# Side-chain swaps in a minibinder against a CarD family regulator

The target is a CarD family transcriptional regulator from Bacillota.

Target sequence: MFQVGEYIVCDHNGVCKVLGIAEMPELKKDILYYQLEPVYSKGSRIFVPVDSDKLVLRRVSSEEEVEALLDEIPSIETMWISNEKKREEEYREVARRYECREWVKIIKTIYLRKKSRRLEGKKITYIDEKYMKLAEDNLYGEISIPLHLTPDKVEKFIRERINKAAVSVIEE

Starting binder: DDDDRIFSVFFRVSADDEDDEEEIFREALSRVREYRDAGIPVLFIKLSRNDDGTVDVRFKLYADDEIDEFFMSDFPDDFR

In silico complex, binder last:
């Protein structure tokens, strides 16, 4: 059970701070709820049953976990998707886990595809643009917390590192 | 696919400029009472305060056979 003051990832709601844990008579008696505040959307409150199994609820990565992730970036495999009709489904399957390593996988995959398509004179697809934005927003938003940086500063620091690793073909 | 059975419900609650944040949230939460009393599983509720003082209430429901009957009934119109 998460504690008041902790930062957690709450599915598509992103990184939230736990403000409280209590029964909510307005919602349902005898059920405990987390009261959450999204970090990057102040003025909102989210109420989630503490025993929910329908949403991703997990602690934000620690600084040590972020440093380990950064060291692993070169070794994170990209996705190979042979059936273009299933590309969005494949991205969605990975994205719905809301894990930093999976966000990196999506970013590396789409960056390589964007470069390959540019060499053929083609633009980034709508689906690739959508999932690149989703992955970057979630990754930078989360790791900003333990690093004590804004997402903009994290983006400047990390994007180059991920993109460089994506095109580095030394070993697979 | 179970993800296709999740629905969002949205409504907006008006509040006076002098109301404090807790009163506004309490009023917004009271509007979901019908779903609670009907026993419909509420996955989460998100309350968002707008610049004009109104509060957007959005919540996600897990639909089963009973939820179709619930959606056939109207909410009272109180979005002003």
């Amino acid at each position: 059970m998460f504690q008041v003051g902790e930062y957690i990832v709450c599915d598509h709601n992103g990184v939230c701070k736990v403000l409280g844990i209590a029964e909510m008579p307005e919602l349902k008696k005898d059920i405990l709820y987390y009261q959450l505040e999204p970090v990057y959307s102040k003025g909102s409150r989210i109420f989630v049953p503490v025993d929910s199994d329908k949403l991703v609820l997990r602690r934000v990565s620690s600084e040590e976990e972020v440093e380990a992730l950064l060291d692993e970036i070169p070794s994170i495999e990209t996705m190979w998707i042979s059936n273009e009709k299933k590309r969005e489904e494949e991205y969605r399957e990975v994205a719905r886990r809301y894990e930093c390593r999976e966000w990196v996988k999506i970013i590396k995959t789409i960056y390589l595809r964007k470069k390959s398509r540019r060499l053929e004179g083609k633009k980034i697809t709508y689906i690739d643009e959508k999932y690149m934005k989703l992955a970057e927003d979630n990754l930078y938003g989360e790791i900003s917390i333990p690093l004590h940086l804004t997402p903009d500063k994290v983006e400047k620091f990390i994007r180059e590192r991920i993109n460089k690793a994506a095109v580095s073909v030394i070993e697979e | 696919d179970d993800d296709d059975r999740i629905f969002s419900v949205f409504f907006r609650v008006s509040a006076d400029d002098e109301d404090d944040e807790e009163e506004i949230f309490r009023e917004a939460l009271s509007r979901v009472r019908e779903y609670r009393d009907a026993g419909i599983p509420v996955l989460f509720i998100k309350l968002s305060r707008n610049d004009d003082g109104t509060v957007d209430v959005r919540f996600k429901l897990y639909a089963d056979d009973e939820i179709d009957e619930f959606f056939m009934s109207d909410f009272p119109d109180d979005f002003r």

All structures and effects on binding described here were computed, and none was measured experimentally.

## The binder's first and second strands

The first trial swapped the binder's isoleucine 6 to arginine, which was predicted to be beneficial. Ile6, in the first strand, had no stable contact with the target. The longer, positive arginine formed a salt bridge with target Asp11 and a hydrogen bond to the backbone of target Lys54, while binder Leu43 gained contact with target Leu55. Reaching these polar partners probably explained the gain, and the variant became the current lead.

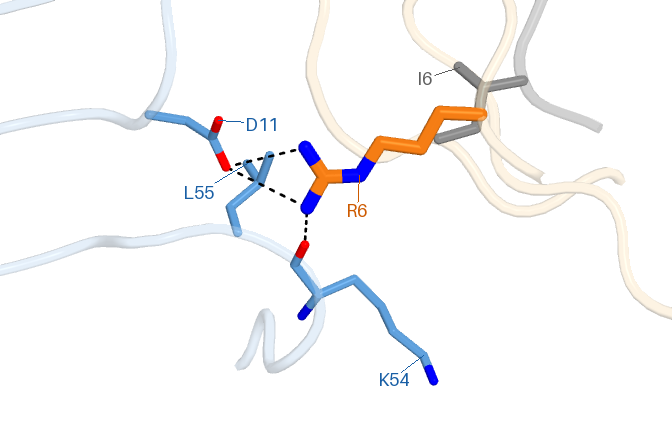
Isoleucine 6 to arginine, with the old side chain in gray, the new one in orange and target Asp11, Lys54 and Leu55 in blue. These views use one predicted model apiece and draw its polar contacts as dashes; the text follows the consensus of the predictions, so the two can differ.

Swapping leucine 43 to valine and leucine 47 to tryptophan, both in the second strand, was predicted to be deleterious. Binder Leu43 had rested on target Lys54 and Leu55, whereas Val43 met target Leu27 and paired with the backbone of Phe47. Binder residue 47 lost its packing on target Phe47 and moved its backbone hydrogen bond from Arg45 to Gly43. The altered pose suggested that the strand had slipped out of its earlier register.

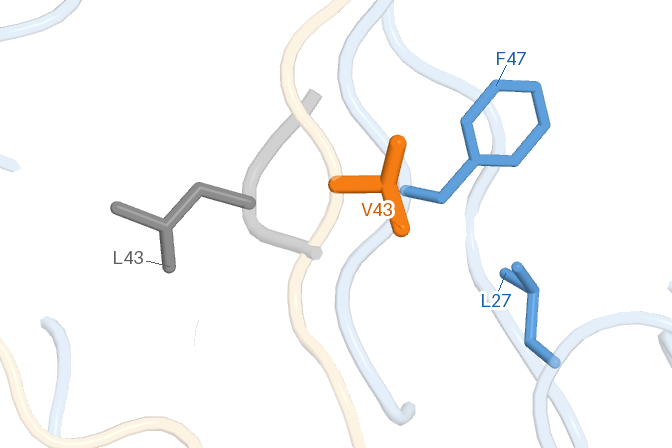
Leucine 43 to valine near target Leu27 and Phe47, with the old binder laid onto the new pose.

Isoleucine 45 to leucine, together with leucine 47 to histidine, was strongly disfavored by the calculation. In the current lead, binder Ile45 and Leu47 paired with the backbone of target Phe47 and Arg45, and their side chains touched target Leu27 and Phe47, respectively. The variant could not be placed reliably. Leucine suits a strand less well than isoleucine, and histidine is more polar than leucine, so either swap may have disturbed the pairing.

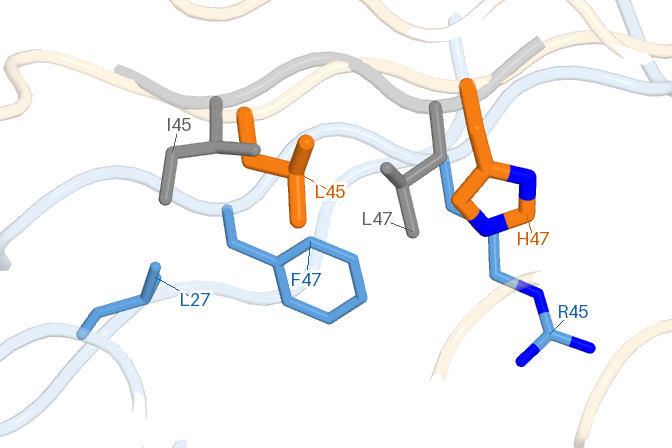
Leucine 47 to histidine and isoleucine 45 to leucine, with target Leu27, Arg45 and Phe47.

The next trial, glutamate 22 to aspartate with lysine 46 to arginine, was predicted to be neutral. Binder position 22, in the first helix, made no lasting contact in either form. Binder Arg46 lay against target Ile46, as the lysine had, and added a hydrogen bond to target Asn13. That bond brought no evident advantage, and the current lead was kept.

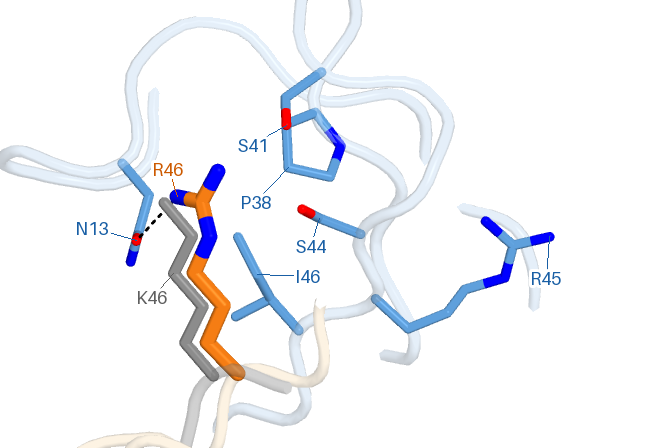
Lysine 46 to arginine among target Asn13, Ser44, Arg45 and Ile46.

## The margins and center of the interface

The calculation favored swapping aspartate 3 to tyrosine along with aspartate 78 to arginine. Binder Asp3, in the N-terminal loop, had formed a salt bridge with target Arg96, whereas Tyr3 lay against both Arg92 and Arg96, a natural setting for an aromatic ring. Position 78 had no persistent contact before or after, and binder Arg36 and Ile45 lost touch with target Leu27. The ring's packing or the acidic binder's reduced charge could have helped, but the swaps were not separated. Both entered the current lead.

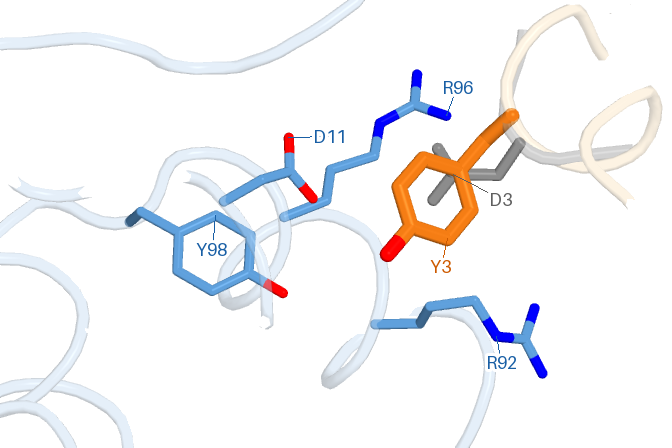
Aspartate 3 to tyrosine near target Arg92, Arg96 and Tyr98.

With arginine 26 to alanine and tyrosine 62 to phenylalanine, the design was expected to be a weaker binder. Binder Arg26, on the first helix, had leaned on target Glu26, a contact the short alanine did not keep. In the third strand, Phe62 still touched target Lys54 without the tyrosine's hydroxyl. A salt bridge gained between binder Glu21 and target Arg45 did not compensate, perhaps, for the lost helix contact.

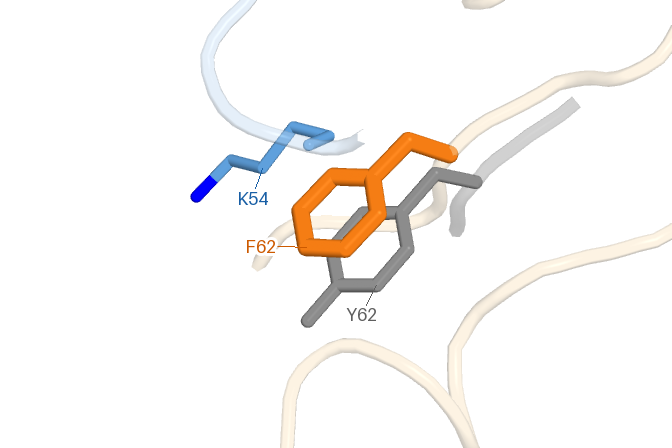
Tyrosine 62 to phenylalanine beside target Lys54.

A trial of phenylalanine 44 to tyrosine and leucine 47 to aspartate was predicted to be harmful. Binder Tyr44 kept the phenylalanine's packing on target His12, Asn13, Ile46, Val48 and Leu55, and added a hydrogen bond to His12. Binder Asp47 retained the backbone pairing with target Arg45 and gained packing, a further hydrogen bond and a salt bridge there. These added contacts did not explain the result, though the cost of shedding water from the new polar groups might.

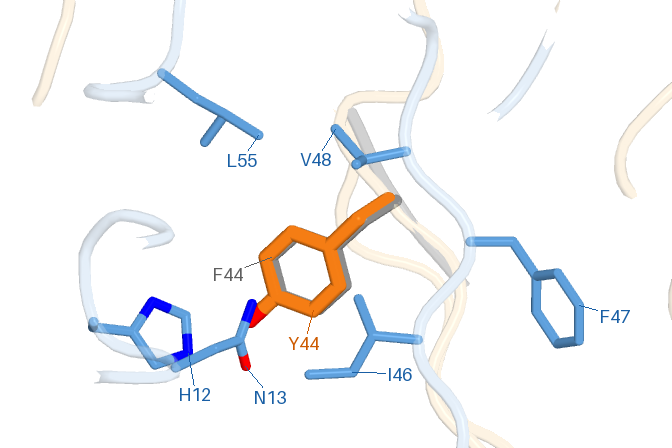
Phenylalanine 44 to tyrosine among target His12, Asn13, Ile46, Val48 and Leu55.

Aspartate 1 to serine was predicted to make little difference and was not adopted. At the binder's N-terminus, Asp1 had formed a salt bridge with target Arg96 while sitting near the like charge of target Glu93. Serine made neither contact, and binder Tyr3 also came away from Arg96. The lost attractions and the relieved repulsion may have roughly canceled.

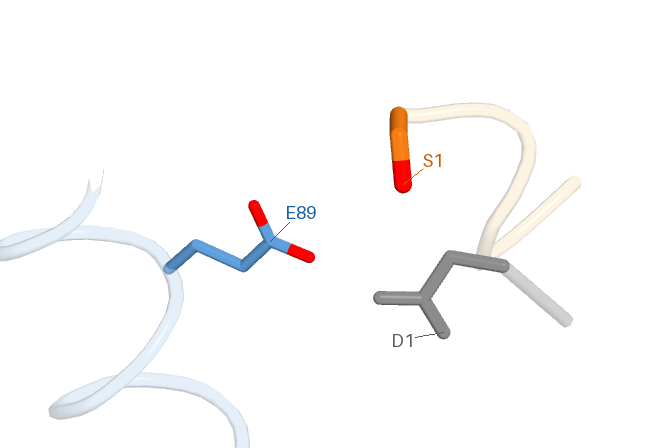
Aspartate 1 to serine with target Glu89, the old binder laid onto the new pose.

## Around target Asp11, Leu27 and Lys54

Arginine 6 to asparagine, combined with valine 32 to leucine, was predicted to be highly deleterious. Binder Arg6 had engaged target Asp11 and the Lys54 backbone, and Val32 on the first helix had touched target Leu27. No dependable pose emerged for the variant. The short, neutral asparagine could not supply a salt bridge, although the larger leucine may also have contributed.

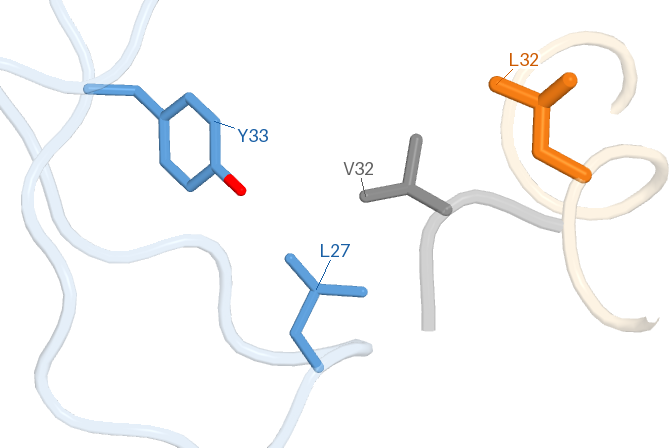
Valine 32 to leucine near target Leu27 and Tyr33, with the variant laid onto the earlier design's pose.

Swapping arginine 6 to glutamate alone gave what was expected to be a much weaker binder. Its placement was uncertain, but the swap put a negative side chain where the arginine had paired with target Asp11. Attraction probably turned into repulsion.

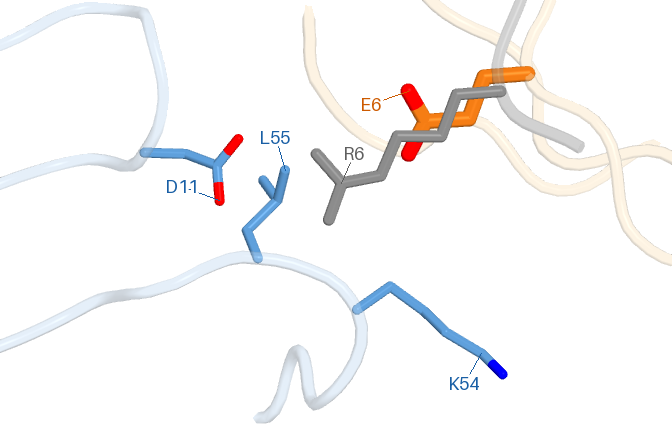
Arginine 6 to glutamate, with target Asp11, Lys54 and Leu55.

Glutamate 22 to histidine with isoleucine 45 to leucine was predicted to be very harmful. Binder Glu22 had no regular partner on the target, whereas Ile45 paired with the backbone of target Phe47. As in the earlier trial containing Leu45, no reliable complex was found. This cast suspicion on the leucine, though it was never tested alone.

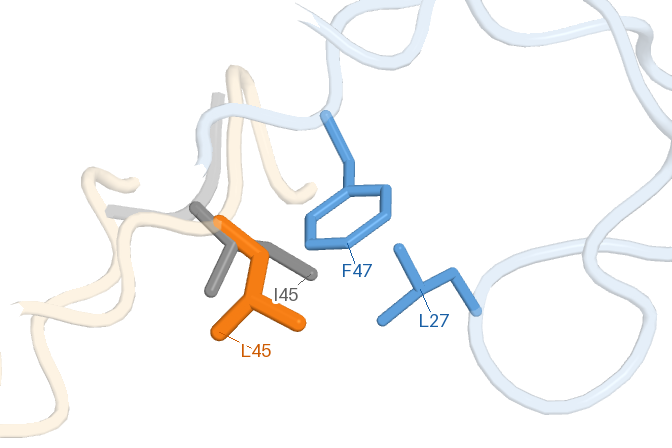
Isoleucine 45 to leucine near target Leu27 and Phe47.

Swapping serine 8 to aspartate and proline 41 to glutamate was predicted to be helpful. Neither binder residue had held a contact, and Asp8 in the first strand still held none. Glu41, in the second strand, lay against target Lys54 and formed a salt bridge with it, despite the nearby negative charge of target Asp53. This bridge, and perhaps the removal of a proline from a strand, offered plausible explanations, without either swap being isolated. Both were carried into the current lead.

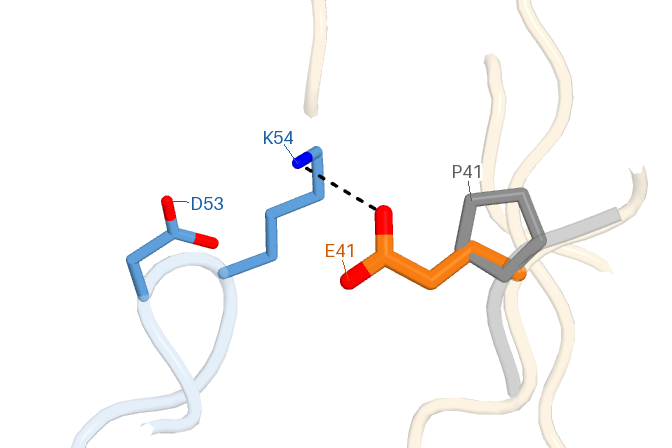
Proline 41 to glutamate beside target Asp53 and Lys54.

## The helix face and the binder's sheet

The calculation disfavored arginine 33 to serine paired with lysine 46 to phenylalanine. Ser33 lost the hydrogen bond from the binder's helix to the backbone of target Glu26. Phe46 packed against target Pro38, Ser44 and Ile46, but lacked the bond that Lys46 now made to target Asn13. Among other shifts, binder Arg58 gained a hydrogen bond to target His12, while binder Arg49 lost its backbone pairing with target Gly43. The new contacts apparently did not repay those lost.

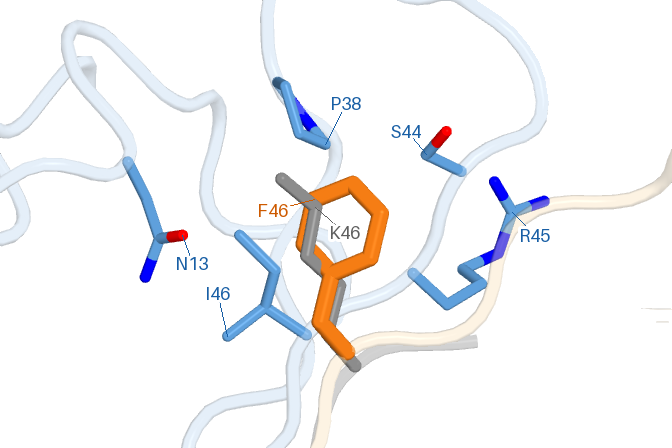
Lysine 46 to phenylalanine among target Asn13, Pro38, Ser44 and Ile46.

Arginine 33 to tryptophan with lysine 46 to tyrosine was likewise predicted to be deleterious. Binder Trp33 rested on target Glu26 and Leu27, and Tyr46 on target Asn13, Pro38, Ser44 and Ile46. The hydrogen bonds of both original side chains disappeared, as did the pairing of binder Arg49 with target Gly43. Rings seemed a poor replacement for flexible, positive hydrogen-bond donors, although the two positions' effects remained entangled.

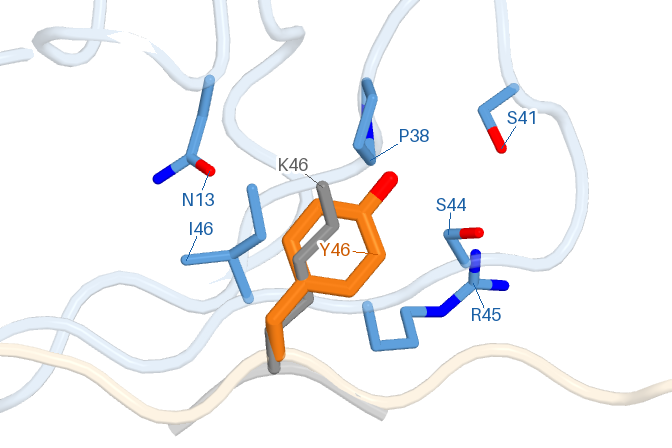
Lysine 46 to tyrosine among target Asn13, Pro38, Ser44 and Ile46.

Returning arginine 6 to isoleucine was expected to yield a weaker binder. The salt bridge with target Asp11 vanished with nothing in its place, and binder Asp1 drew away from target Glu93 and Arg96. This supported the value of a positive charge at position 6 in the current lead.

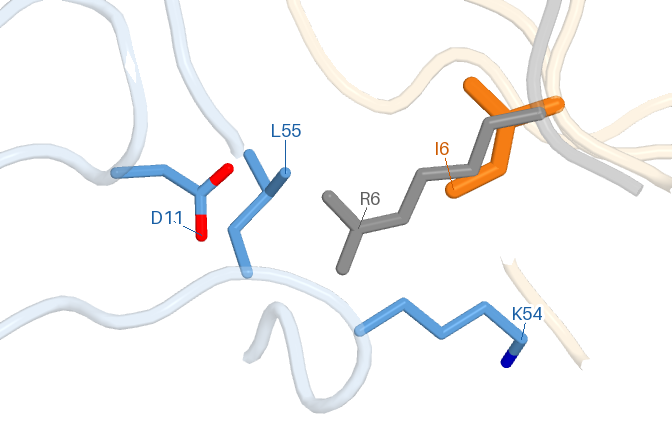
Arginine 6 to isoleucine, with target Asp11, Lys54 and Leu55.

Isoleucine 45 to valine and lysine 60 to leucine were together predicted to be harmless, though no improvement, and were not retained. Binder Val45 preserved the backbone pairing with target Phe47. In the third strand, Lys60 had only grazed target His12, and Leu60 grazed His12 and Leu55. Valine, like isoleucine but unlike leucine, branches at the beta carbon, which may be what this strand position required.

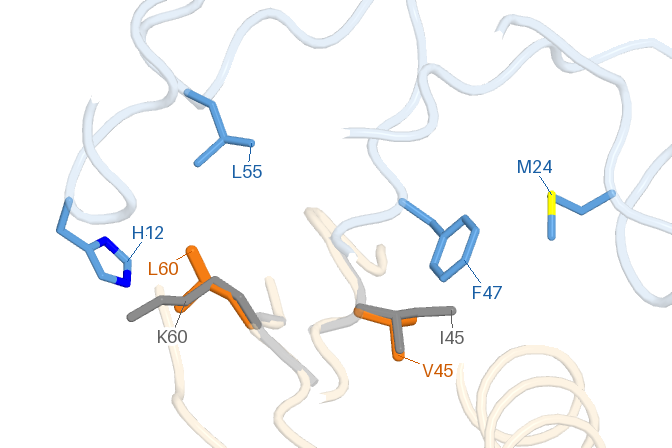
Isoleucine 45 to valine and lysine 60 to leucine, with target His12, Met24, Phe47 and Leu55.

Serine 48 to glycine was predicted to be neutral, leaving the current lead unchanged. Binder Ser48, in the second strand, had formed a hydrogen bond with target Ser44, whereas glycine merely brushed target Gly43 and Ser44. The bond therefore appeared dispensable.

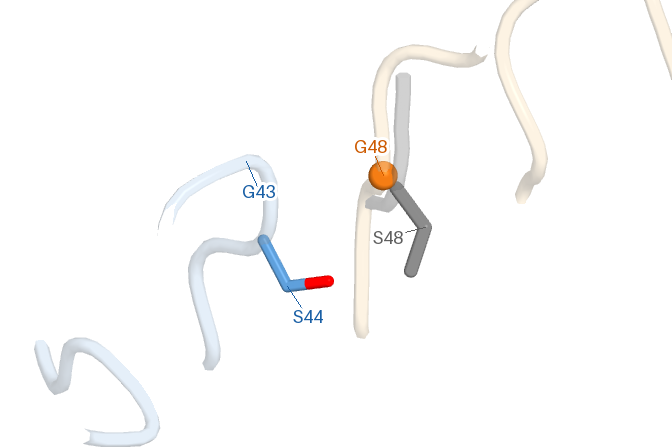
Serine 48 to glycine beside target Gly43 and Ser44.

## The interface as a whole

The best design carried Tyr3, Arg6, Asp8, Glu41 and Arg78. Its interface was modelled with confidence, and it was expected to be a much stronger binder than the starting design.

Final binder: DDYDRRFDVFFRVSADDEDDEEEIFREALSRVREYRDAGIEVLFIKLSRNDDGTVDVRFKLYADDEIDEFFMSDFPDRFR

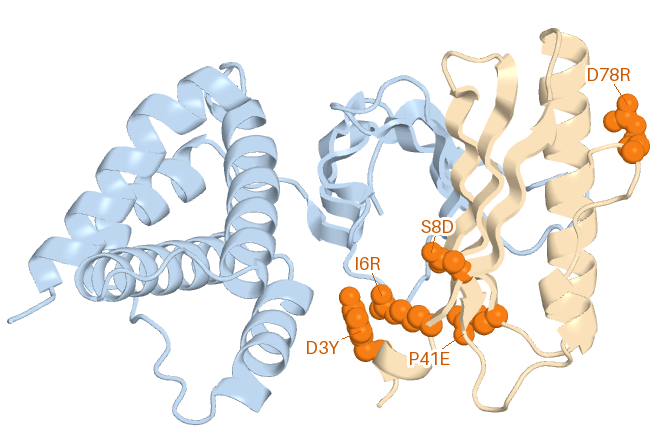
The whole final complex, with the target in pale blue, the binder in pale orange and side chains that differ from the start as orange spheres.

The predictions favored a binder whose second strand paired, through residues 45, 47 and 49, with the backbone of target Phe47, Arg45 and Gly43. Along that strand they favored isoleucine or valine at 45, leucine at 43 and 47, and phenylalanine at 44 against the patch containing target Ile46, Val48 and Leu55. Lysine or arginine suited position 46, near target Asn13, and the binder's helix did best with Arg26, Val32 and Arg33 retained, facing target Glu26 and Leu27. Most of these preferences came from paired swaps and remained tentative.

The clearest predicted preference was for arginine at binder position 6, opposite target Asp11. Glutamate at 41 against target Lys54 and tyrosine at 3 against target Arg96 also belonged to favored variants, while positions 1 and 48 tolerated smaller residues. The calculation argued against a negative or uncharged residue at 6, and against variants with leucine at 45, an aromatic ring at 46, or tryptophan, histidine or aspartate at 47, even when they added contacts.